Notebook on a 71-residue minibinder against a thioesterase domain-containing protein

The target is a thioesterase domain-containing protein from Aquisalinus. The site poses a mixed chemical problem: much of it is greasy and aromatic, built from phenylalanine, methionine, proline and tryptophan side chains, yet acidic and basic groups are scattered among them. A binder has to cover the nonpolar surface without stranding a charge on it, and still satisfy the polar groups nearby. Every structure and every binding outcome given here is computed; none has been measured at the bench.

Target sequence: MSDTPAQPDDQKLEIGDDLPDFILPMMEASRQFIQNEHNLFARLKTFRPTRIMRGQADFSITVPADFSAAPADSGGQVIHGGIFTILLDTILAYTVWTRLDRFMPIATINLKTDYLGHAEPEQAIKVMAQCEGIADDVAFCSGKAVCAGTGDVIALAEGTFMVGTKGRSSASRL

Starting binder, the first incumbent: SEERKEMVRREAKEFLKMMREALDIVERHIASGSFTAESLANNPELRYAYFLLRSVDNLGFFFSESILDYL

A model of the two together, with the target as the first chain:
């Protein structure tokens, strides 16, 4: 048996003391409920939470070359920017849930993503996100994706989310 | 610890039950042809079930690994 501490960051998950009680059971239930054969991100080499706290969620991610935007002839391969939009939308939503006392449906109102750099295939990426606050059933969130080795910023995101169904009041109010 | 893992498993069963009930509601409306924008606007039960399922789909889309492996 091996006792080598070779991968502390890959194996470690920091769970905040003030994390709402429903988060871990909900994460496990959602995984069991979703049939994952066609889950795009199940094919990531690494996709692991590293910190989950009230109002904050951090992930470590590695994206294989299959997701390159790649022209063949013009130098190195780069990961398609759309991957980061999808990653940030989902991780920002998690930060909203970590601020709620109970599970409630949420929906993205808007998401702005600034693509400021490139990620290469197989490069370790950190995504760090936070929910700044919730006012009148609208959650305000921000986050970023960086190259883990250099700290270079790949993308920035800001987003707002509707909490519950209140603000999505029906078409009956047309 | 096994005690913490068992608590998470137990509470996850309650969420799974809620998710399955929501799916049943939405599927019945699809089968009857009543899953429409008008129905979503006018039926709070259907609307809640639909958005619950959308939220769950996004959550499970990323987490193919069991959180229990990190406890």
């Amino acid at each position: 048996m091996s006792d080598t501490p070779a991968q502390p960051d890959d194996q470690k998950l920091e769970i905040g003391d003030d994390l709402p009680d429903f988060i871990l059971p909900m994460m496990e239930a959602s995984r069991q409920f979703i049939q994952n054969e066609h889950n795009l991100f199940a094919r990531l080499k690494t996709f692991r939470p590293t910190r989950i706290m009230r109002g904050q969620a951090d992930f470590s991610i590695t994206v294989p070359a299959d997701f390159s935007a790649a022209p063949a002839d013009s130098g190195g391969q780069v990961i398609h920017g759309g991957i980061f939009t999808i990653l940030l939308d989902t991780i920002l939503a998690y930060t909203v849930w970590t601020r709620l006392d109970r599970f409630m449906p949420i929906a993205t109102i808007n998401l702005k993503t600034d693509y400021l750099g490139h990620a290469e295939p197989e490069q370790a990426i950190k995504v760090m996100a936070q929910c700044e606050g919730i006012a009148d059933d609208v959650a305000f969130c921000s986050g970023k994706a960086v190259c883990a080795g250099t700290g270079d910023v790949i993308a920035l995101a800001e987003g707002t989310f509707m909490v519950g169904t209140k603000g999505r009041s029906s078409a009956s109010r047309l | 610890s096994e005690e913490r893992k068992e608590m998470v498993r137990r509470e996850a069963k309650e969420f799974l039950k809620m998710m399955r009930e929501a799916l049943d509601i939405v599927e019945r409306h699809i089968a009857s042809g009543s899953f429409t924008a008008e129905s979503l606007a006018n039926n709070p039960e259907l609307r809640y079930a639909y958005f619950l399922l959308r939220s769950v789909d996004n959550l499970g889309f990323f987490f193919s690994e069991s959180i229990l492996d990190y406890l």

In the starting model, binder helix 1 lies along target residues Phe22 to Phe33, and helix 3 meets Phe33, Trp97, Phe103 and Pro105. The C-terminal loop adds Leu59, Phe61, Phe62 and Phe63, which reach further aromatic residues of the target, and Ser66, which hydrogen-bonds to target Glu28.

Round 1. The mutations are Ala12 to Ser, on helix 1, and Phe62 to Tyr, in the C-terminal loop. Ala12 sits against target Pro25, Glu28 and Ala29; Phe62 touches Phe41, Phe47 and Thr90. It is through this pair that the binder is modified, and its predicted affinity for the target holds steady, so the incumbent stays. Ser12 keeps all three of its neighbors, while Tyr62 keeps Phe47 and Thr90 but leaves Phe41. Both changes are small in size, which probably explains the small effect.

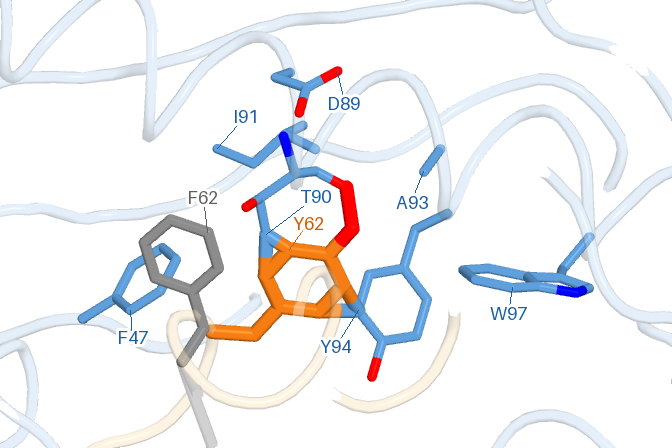
Phe62 to Tyr, with the old side chain in gray, the new one in orange and target residues including Phe47, Thr90 and Tyr94 in blue. The close-ups each come from a single predicted structure, whose polar contacts are dashed; a bond that most other predictions lack is treated as absent in the text.

Round 2. The mutation is Glu11 to Ile, on helix 1, where Glu11 lies against target Pro25. Computed for Glu11 to Ile: weaker binding to the target. The incumbent stays. Ile11 now meets Phe22, Met26 and Phe103, and the binder adopts a different pose. The new side chain finds more nonpolar neighbors, so greasy contact alone does not predict success; perhaps its attraction to them pulls the helix out of a better placement.

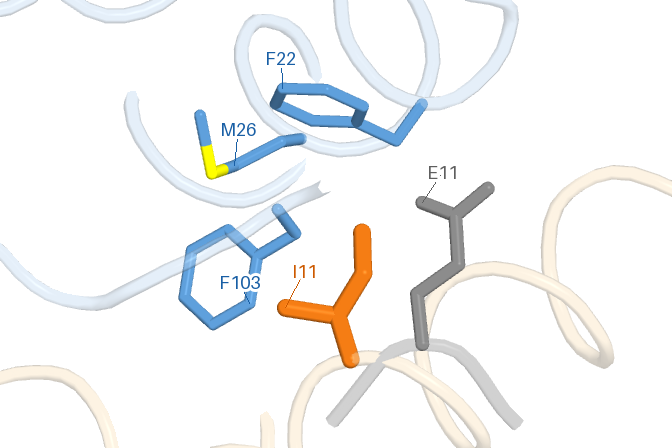
Glu11 to Ile, with the old binder laid onto the new pose and target Phe22, Met26 and Phe103 shown.

Round 3. The mutation is Leu23 to Arg, near the end of the helix 1 contact surface, where Leu23 rests on target Phe33. When Leu23 to Arg is introduced into the incumbent, predicted binding to the target is improved, and the variant becomes the new incumbent. Arg23 still covers Phe33 and adds a salt bridge with target Glu37. The likely reason is charge: a basic group answers an acidic one that leucine could not.

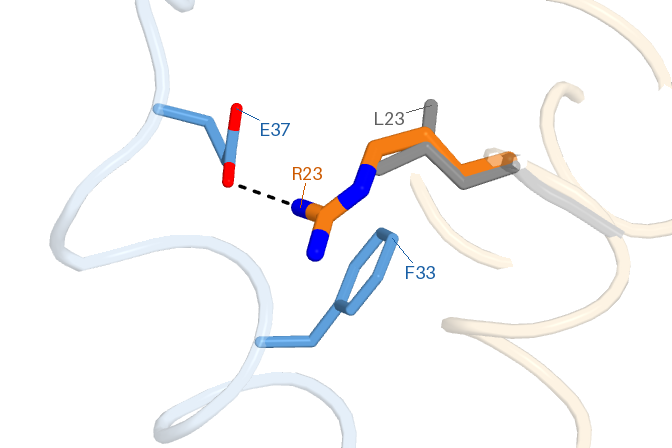
Leu23 to Arg, with the old binder laid onto the new pose and target Phe33 and Glu37 shown.

Round 4. The mutations are Asn58 to Arg, at the end of helix 3, and Gly60 to Glu, in the loop after it. Asn58 only grazes target Thr90 and Ala93, and Gly60 only grazes Ile34. It is through this pair that the binder is modified, and its predicted affinity for the target falls; the incumbent stays. Arg58 makes slight contact with Asp89 and Thr108, Glu60 has no lasting partner, and the pose shifts. The salt bridge between Arg23 and target Glu37 disappears, which may account for part of the loss.

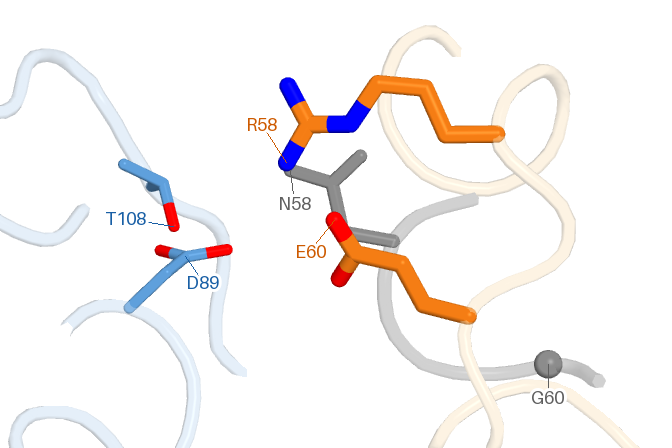
Asn58 to Arg and Gly60 to Glu, with the old binder laid onto the new pose and target Asp89 and Thr108 shown.

Round 5. The mutation is Phe61 to Gln, in the C-terminal loop, where Phe61 lies against target Phe41 and Phe47. Computed for Phe61 to Gln: essentially unaltered binding to the target. The incumbent stays. Gln61 leaves both aromatic residues and touches Asn39, a polar neighbor that suits its amide. That exchange may offset the lost aromatic contact, though the contacts do not settle the matter.

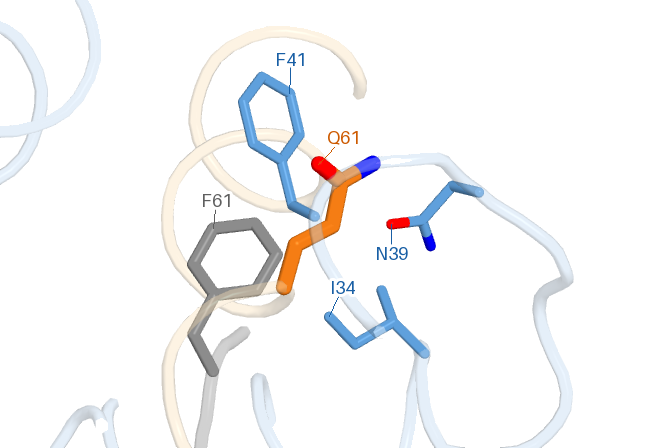
Phe61 to Gln, with the old binder laid onto the new pose and target Ile34, Asn39 and Phe41 shown.

Round 6. The mutations are Phe15 to Met, on helix 1, and Val56 to Ala, on helix 3. Phe15 fits among target Phe22, Pro25, Met26 and Phe103; Val56 touches Phe33. When the two are introduced into the incumbent, predicted binding to the target is left about the same, and the incumbent stays. Met15 gives up only Phe103, which binder Met19 now reaches, and Ala56 still meets Phe33. Both positions remain nonpolar, which probably explains why so little changes.

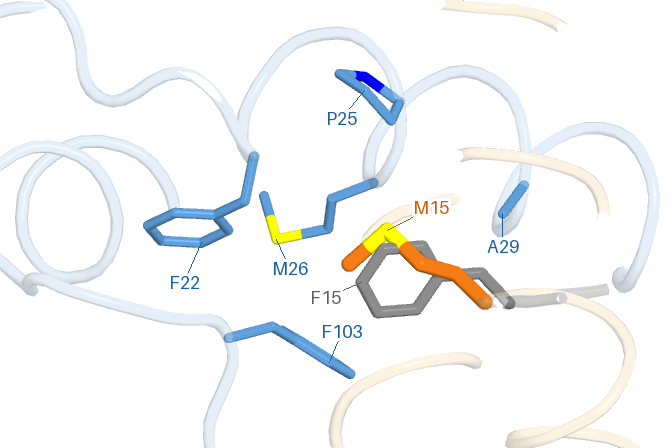
Phe15 to Met, with target Phe22, Pro25, Met26, Ala29 and Phe103 shown.

Round 7. The mutation is Leu52 to Arg, on helix 3, where Leu52 rests on target Phe103. It is through Leu52 to Arg that the binder is modified, and its predicted affinity for the target falls; the incumbent stays. Arg52 lies against Phe33 instead, in a different pose. A charged side chain is probably a poorer match than leucine for this aromatic surface.

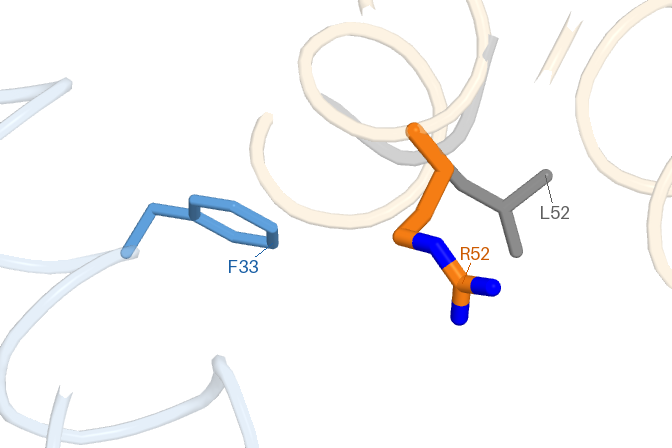
Leu52 to Arg, with the old binder laid onto the new pose and target Phe33 shown.

Round 8. The mutations are Leu16 to Glu, on helix 1, and Phe62 to Ala, in the loop. Leu16 covers target Gln32 and Phe33; in this incumbent Phe62 only brushes Arg31, Phe47 and Tyr94. Computed for the pair: weaker binding to the target. The incumbent stays. Glu16 touches Ala29 and Gln32 but loses Phe33, and Ala62 has no lasting partner. An acid in place of leucine beside Phe33 is a plausible cause, but the pair does not separate the two effects.

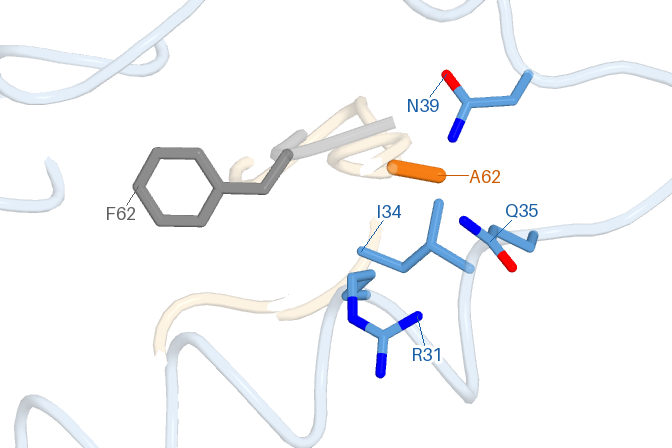
Phe62 to Ala, with the old binder laid onto the new pose and target Arg31, Ile34, Gln35 and Asn39 shown.

Round 9. The mutations are Val56 to Pro and Asp57 to Ser, neighbors on helix 3. Val56 rests on target Phe33, and Asp57 only grazes Ile34. When they are introduced into the incumbent, predicted binding to the target is weakened, and the incumbent stays. Ser57 gains hydrogen bonds with Thr108, including one to its backbone, but Pro56 has no steady partner and the pose is different. Proline fits poorly within a helix, which may outweigh the new bonds.

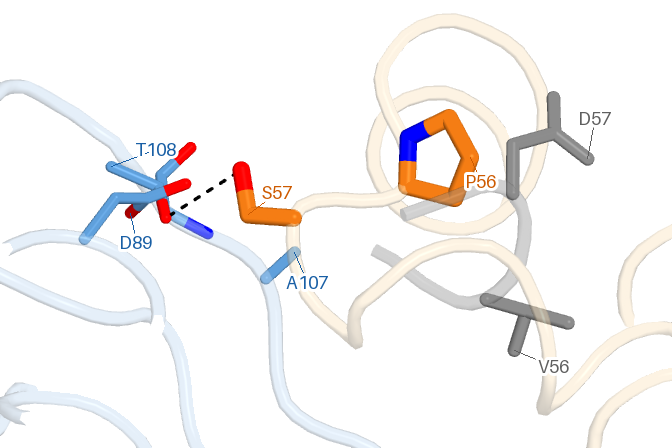
Val56 to Pro and Asp57 to Ser, with the old binder laid onto the new pose and target Asp89, Ala107 and Thr108 shown.

Round 10. The mutations are Met19 to Arg, on helix 1, and Leu71 to Lys, at the C-terminus. Met19 lies on target Ala29, Ser30 and Phe33; Leu71 makes only light contact with Ile15 and Leu24. It is through this pair that the binder is modified, and its predicted affinity for the target falls sharply; the incumbent stays. The model gives no trustworthy placement, so new contacts cannot be read. Placing a positive charge where Met19 met Phe33 is a likely problem, but the share due to Lys71 is unknown.

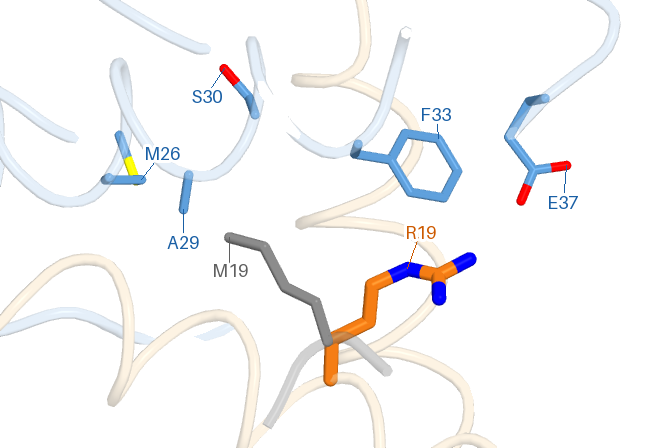
Met19 to Arg, with target Met26, Ala29, Ser30, Phe33 and Glu37 shown.

Round 11. The mutations are Met19 to Phe, on helix 1, and Asp57 to Leu, on helix 3. Met19 covers target Ala29, Ser30 and Phe33, while Asp57 only skims Ile34. Computed for the pair: tighter binding to the target. The variant becomes the new incumbent. Phe19 keeps the old neighbors and adds Phe103; Leu57 settles against Phe33. More nonpolar surface now faces these aromatic rings, a likely reason, although neither mutation can be credited alone.

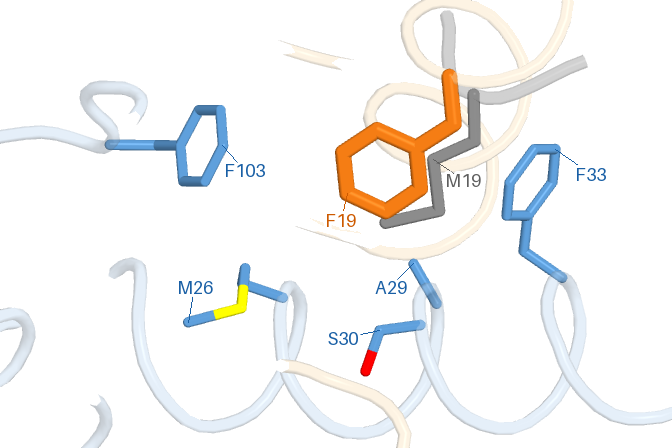
Met19 to Phe, with target Met26, Ala29, Ser30, Phe33 and Phe103 shown.

Round 12. The mutations are Arg4 to Trp, early in helix 1, and Leu57 to Phe, on helix 3. Arg4 only grazes target Ile15 and Leu24; Leu57 rests on Phe33. When they are introduced into the incumbent, predicted binding to the target is weakened, and the incumbent stays. Trp4 gains firm contact with Ile15 and Leu24, while Phe57 trades Phe33 for Ile34. The contacts do not clearly explain the loss.

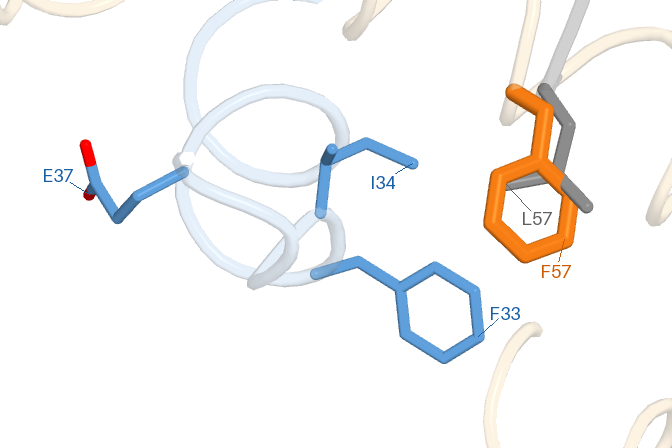
Leu57 to Phe, with target Phe33, Ile34 and Glu37 shown.

Round 13. The mutations are Leu52 to Glu and Arg54 to Tyr, both on helix 3. Leu52 lies against target Phe103, and Arg54 only brushes Ala107. It is through this pair that the binder is modified, and its predicted affinity for the target falls by a wide margin; the incumbent stays. Glu52 still touches Phe103, but Tyr54 has no steady partner, and Phe19 loses Phe103. A carboxylate against an aromatic ring is a probable weakness, though Tyr54 may contribute.

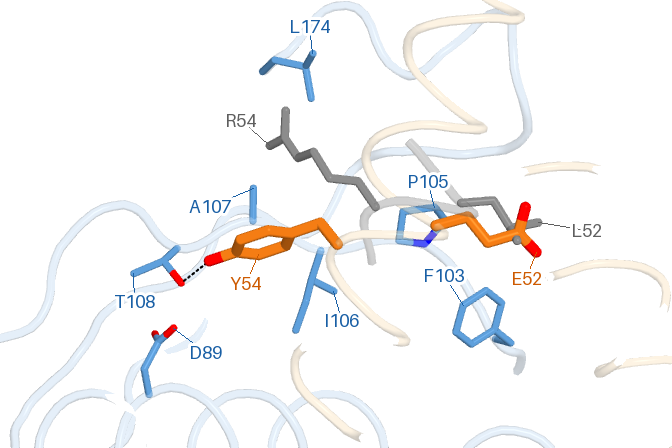
Leu52 to Glu and Arg54 to Tyr, with target residues including Phe103, Pro105 and Ala107 shown.

Round 14. The mutations are Arg23 to Lys, on helix 1, and Phe62 to Ala, in the loop. Arg23 covers target Phe33 and pairs with Glu37; Phe62 touches Phe41 and Phe47. Computed for the pair: tighter binding to the target. The variant becomes the new incumbent. Lys23 keeps both Phe33 and the salt bridge, Ala62 moves to Arg31 and Ile34, and the pose shifts, with Leu59 gaining Ile34 and Thr90. The smaller Ala62 may let the loop settle closer, but the pair does not isolate its effect.

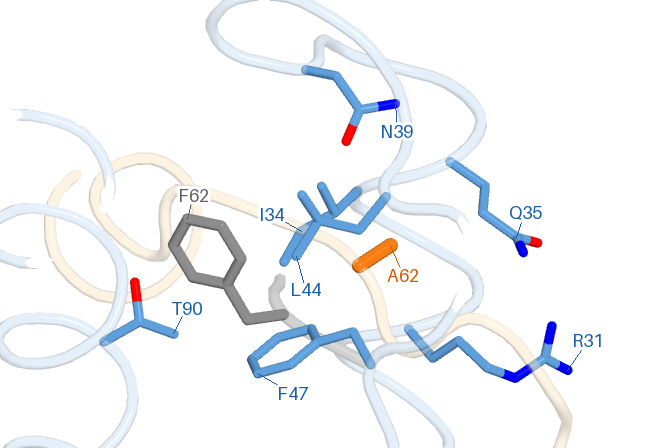
Phe62 to Ala, with target residues including Arg31, Ile34, Phe47 and Thr90 shown.

Round 15. The mutations are Ala12 to Asn, on helix 1, and Tyr48 to Leu, on helix 3. Ala12 sits on target Pro25 and Glu28, and Tyr48 rests on Pro105. When they are introduced into the incumbent, predicted binding to the target is greatly weakened, and the incumbent stays. No reliable placement emerges, so the contacts offer no explanation. A bulkier, polar side chain at 12 and a lost aromatic ring at 48 are both possible causes.

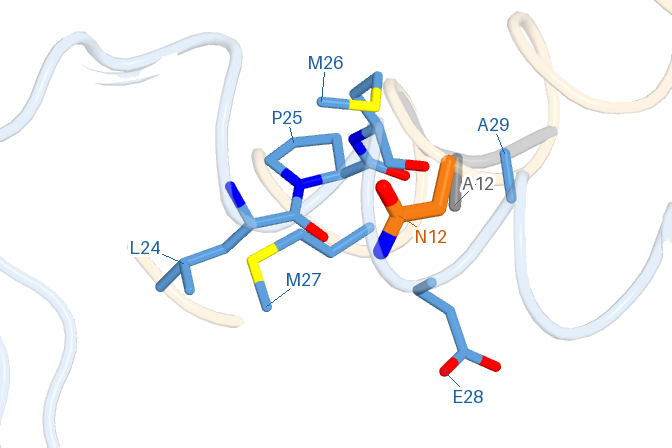
Ala12 to Asn, with the variant laid onto the earlier design's pose and target residues including Pro25, Glu28 and Ala29 shown.

The best design overall is the incumbent from round 14. It differs from the start by Met19 to Phe, Leu23 to Lys, Asp57 to Leu and Phe62 to Ala, and its predicted binding is far stronger than the starting design's.

Final binder: SEERKEMVRREAKEFLKMFREAKDIVERHIASGSFTAESLANNPELRYAYFLLRSVLNLGFAFSESILDYL

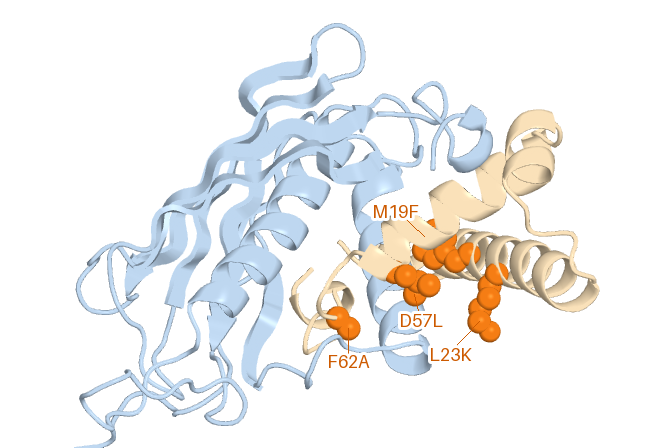
The whole final complex, with the target in pale blue, the binder in pale orange and the side chains that differ from the start as orange spheres.

What the predictions favor at this target is a nonpolar core with charge placed at its edge. Target Phe33 and Phe103 anchor that core. Leu52 should stay nonpolar: Arg alone weakens predicted binding, and Glu does so within a pair. Positions 16 and 19 also appear to want nonpolar side chains, with Phe19 part of a successful pair, although the charged variants there were tested only alongside other mutations. Position 23 wants a long basic side chain that can cover Phe33 and reach Glu37; Arg clearly beats Leu, while Lys over Arg remains unproven on its own.

Greasier is not always better. Glu11 is preferred to Ile, and Leu57 looks better than Asp or Phe only in paired tests. Position 12 seems to suit a small residue, and proline at 56 is best avoided, again with the doubt that pairs bring. Position 62 depends on context, since Ala appears in both a weaker and a stronger pair. Phe61 tolerated Gln in an earlier incumbent, but in the final model it meets many more nonpolar residues, so that tolerance may not carry over. Leu59, Phe63 and Ser66 also make extensive or polar contacts in the loop; they were never varied, so keeping them is a sensible default rather than a tested rule.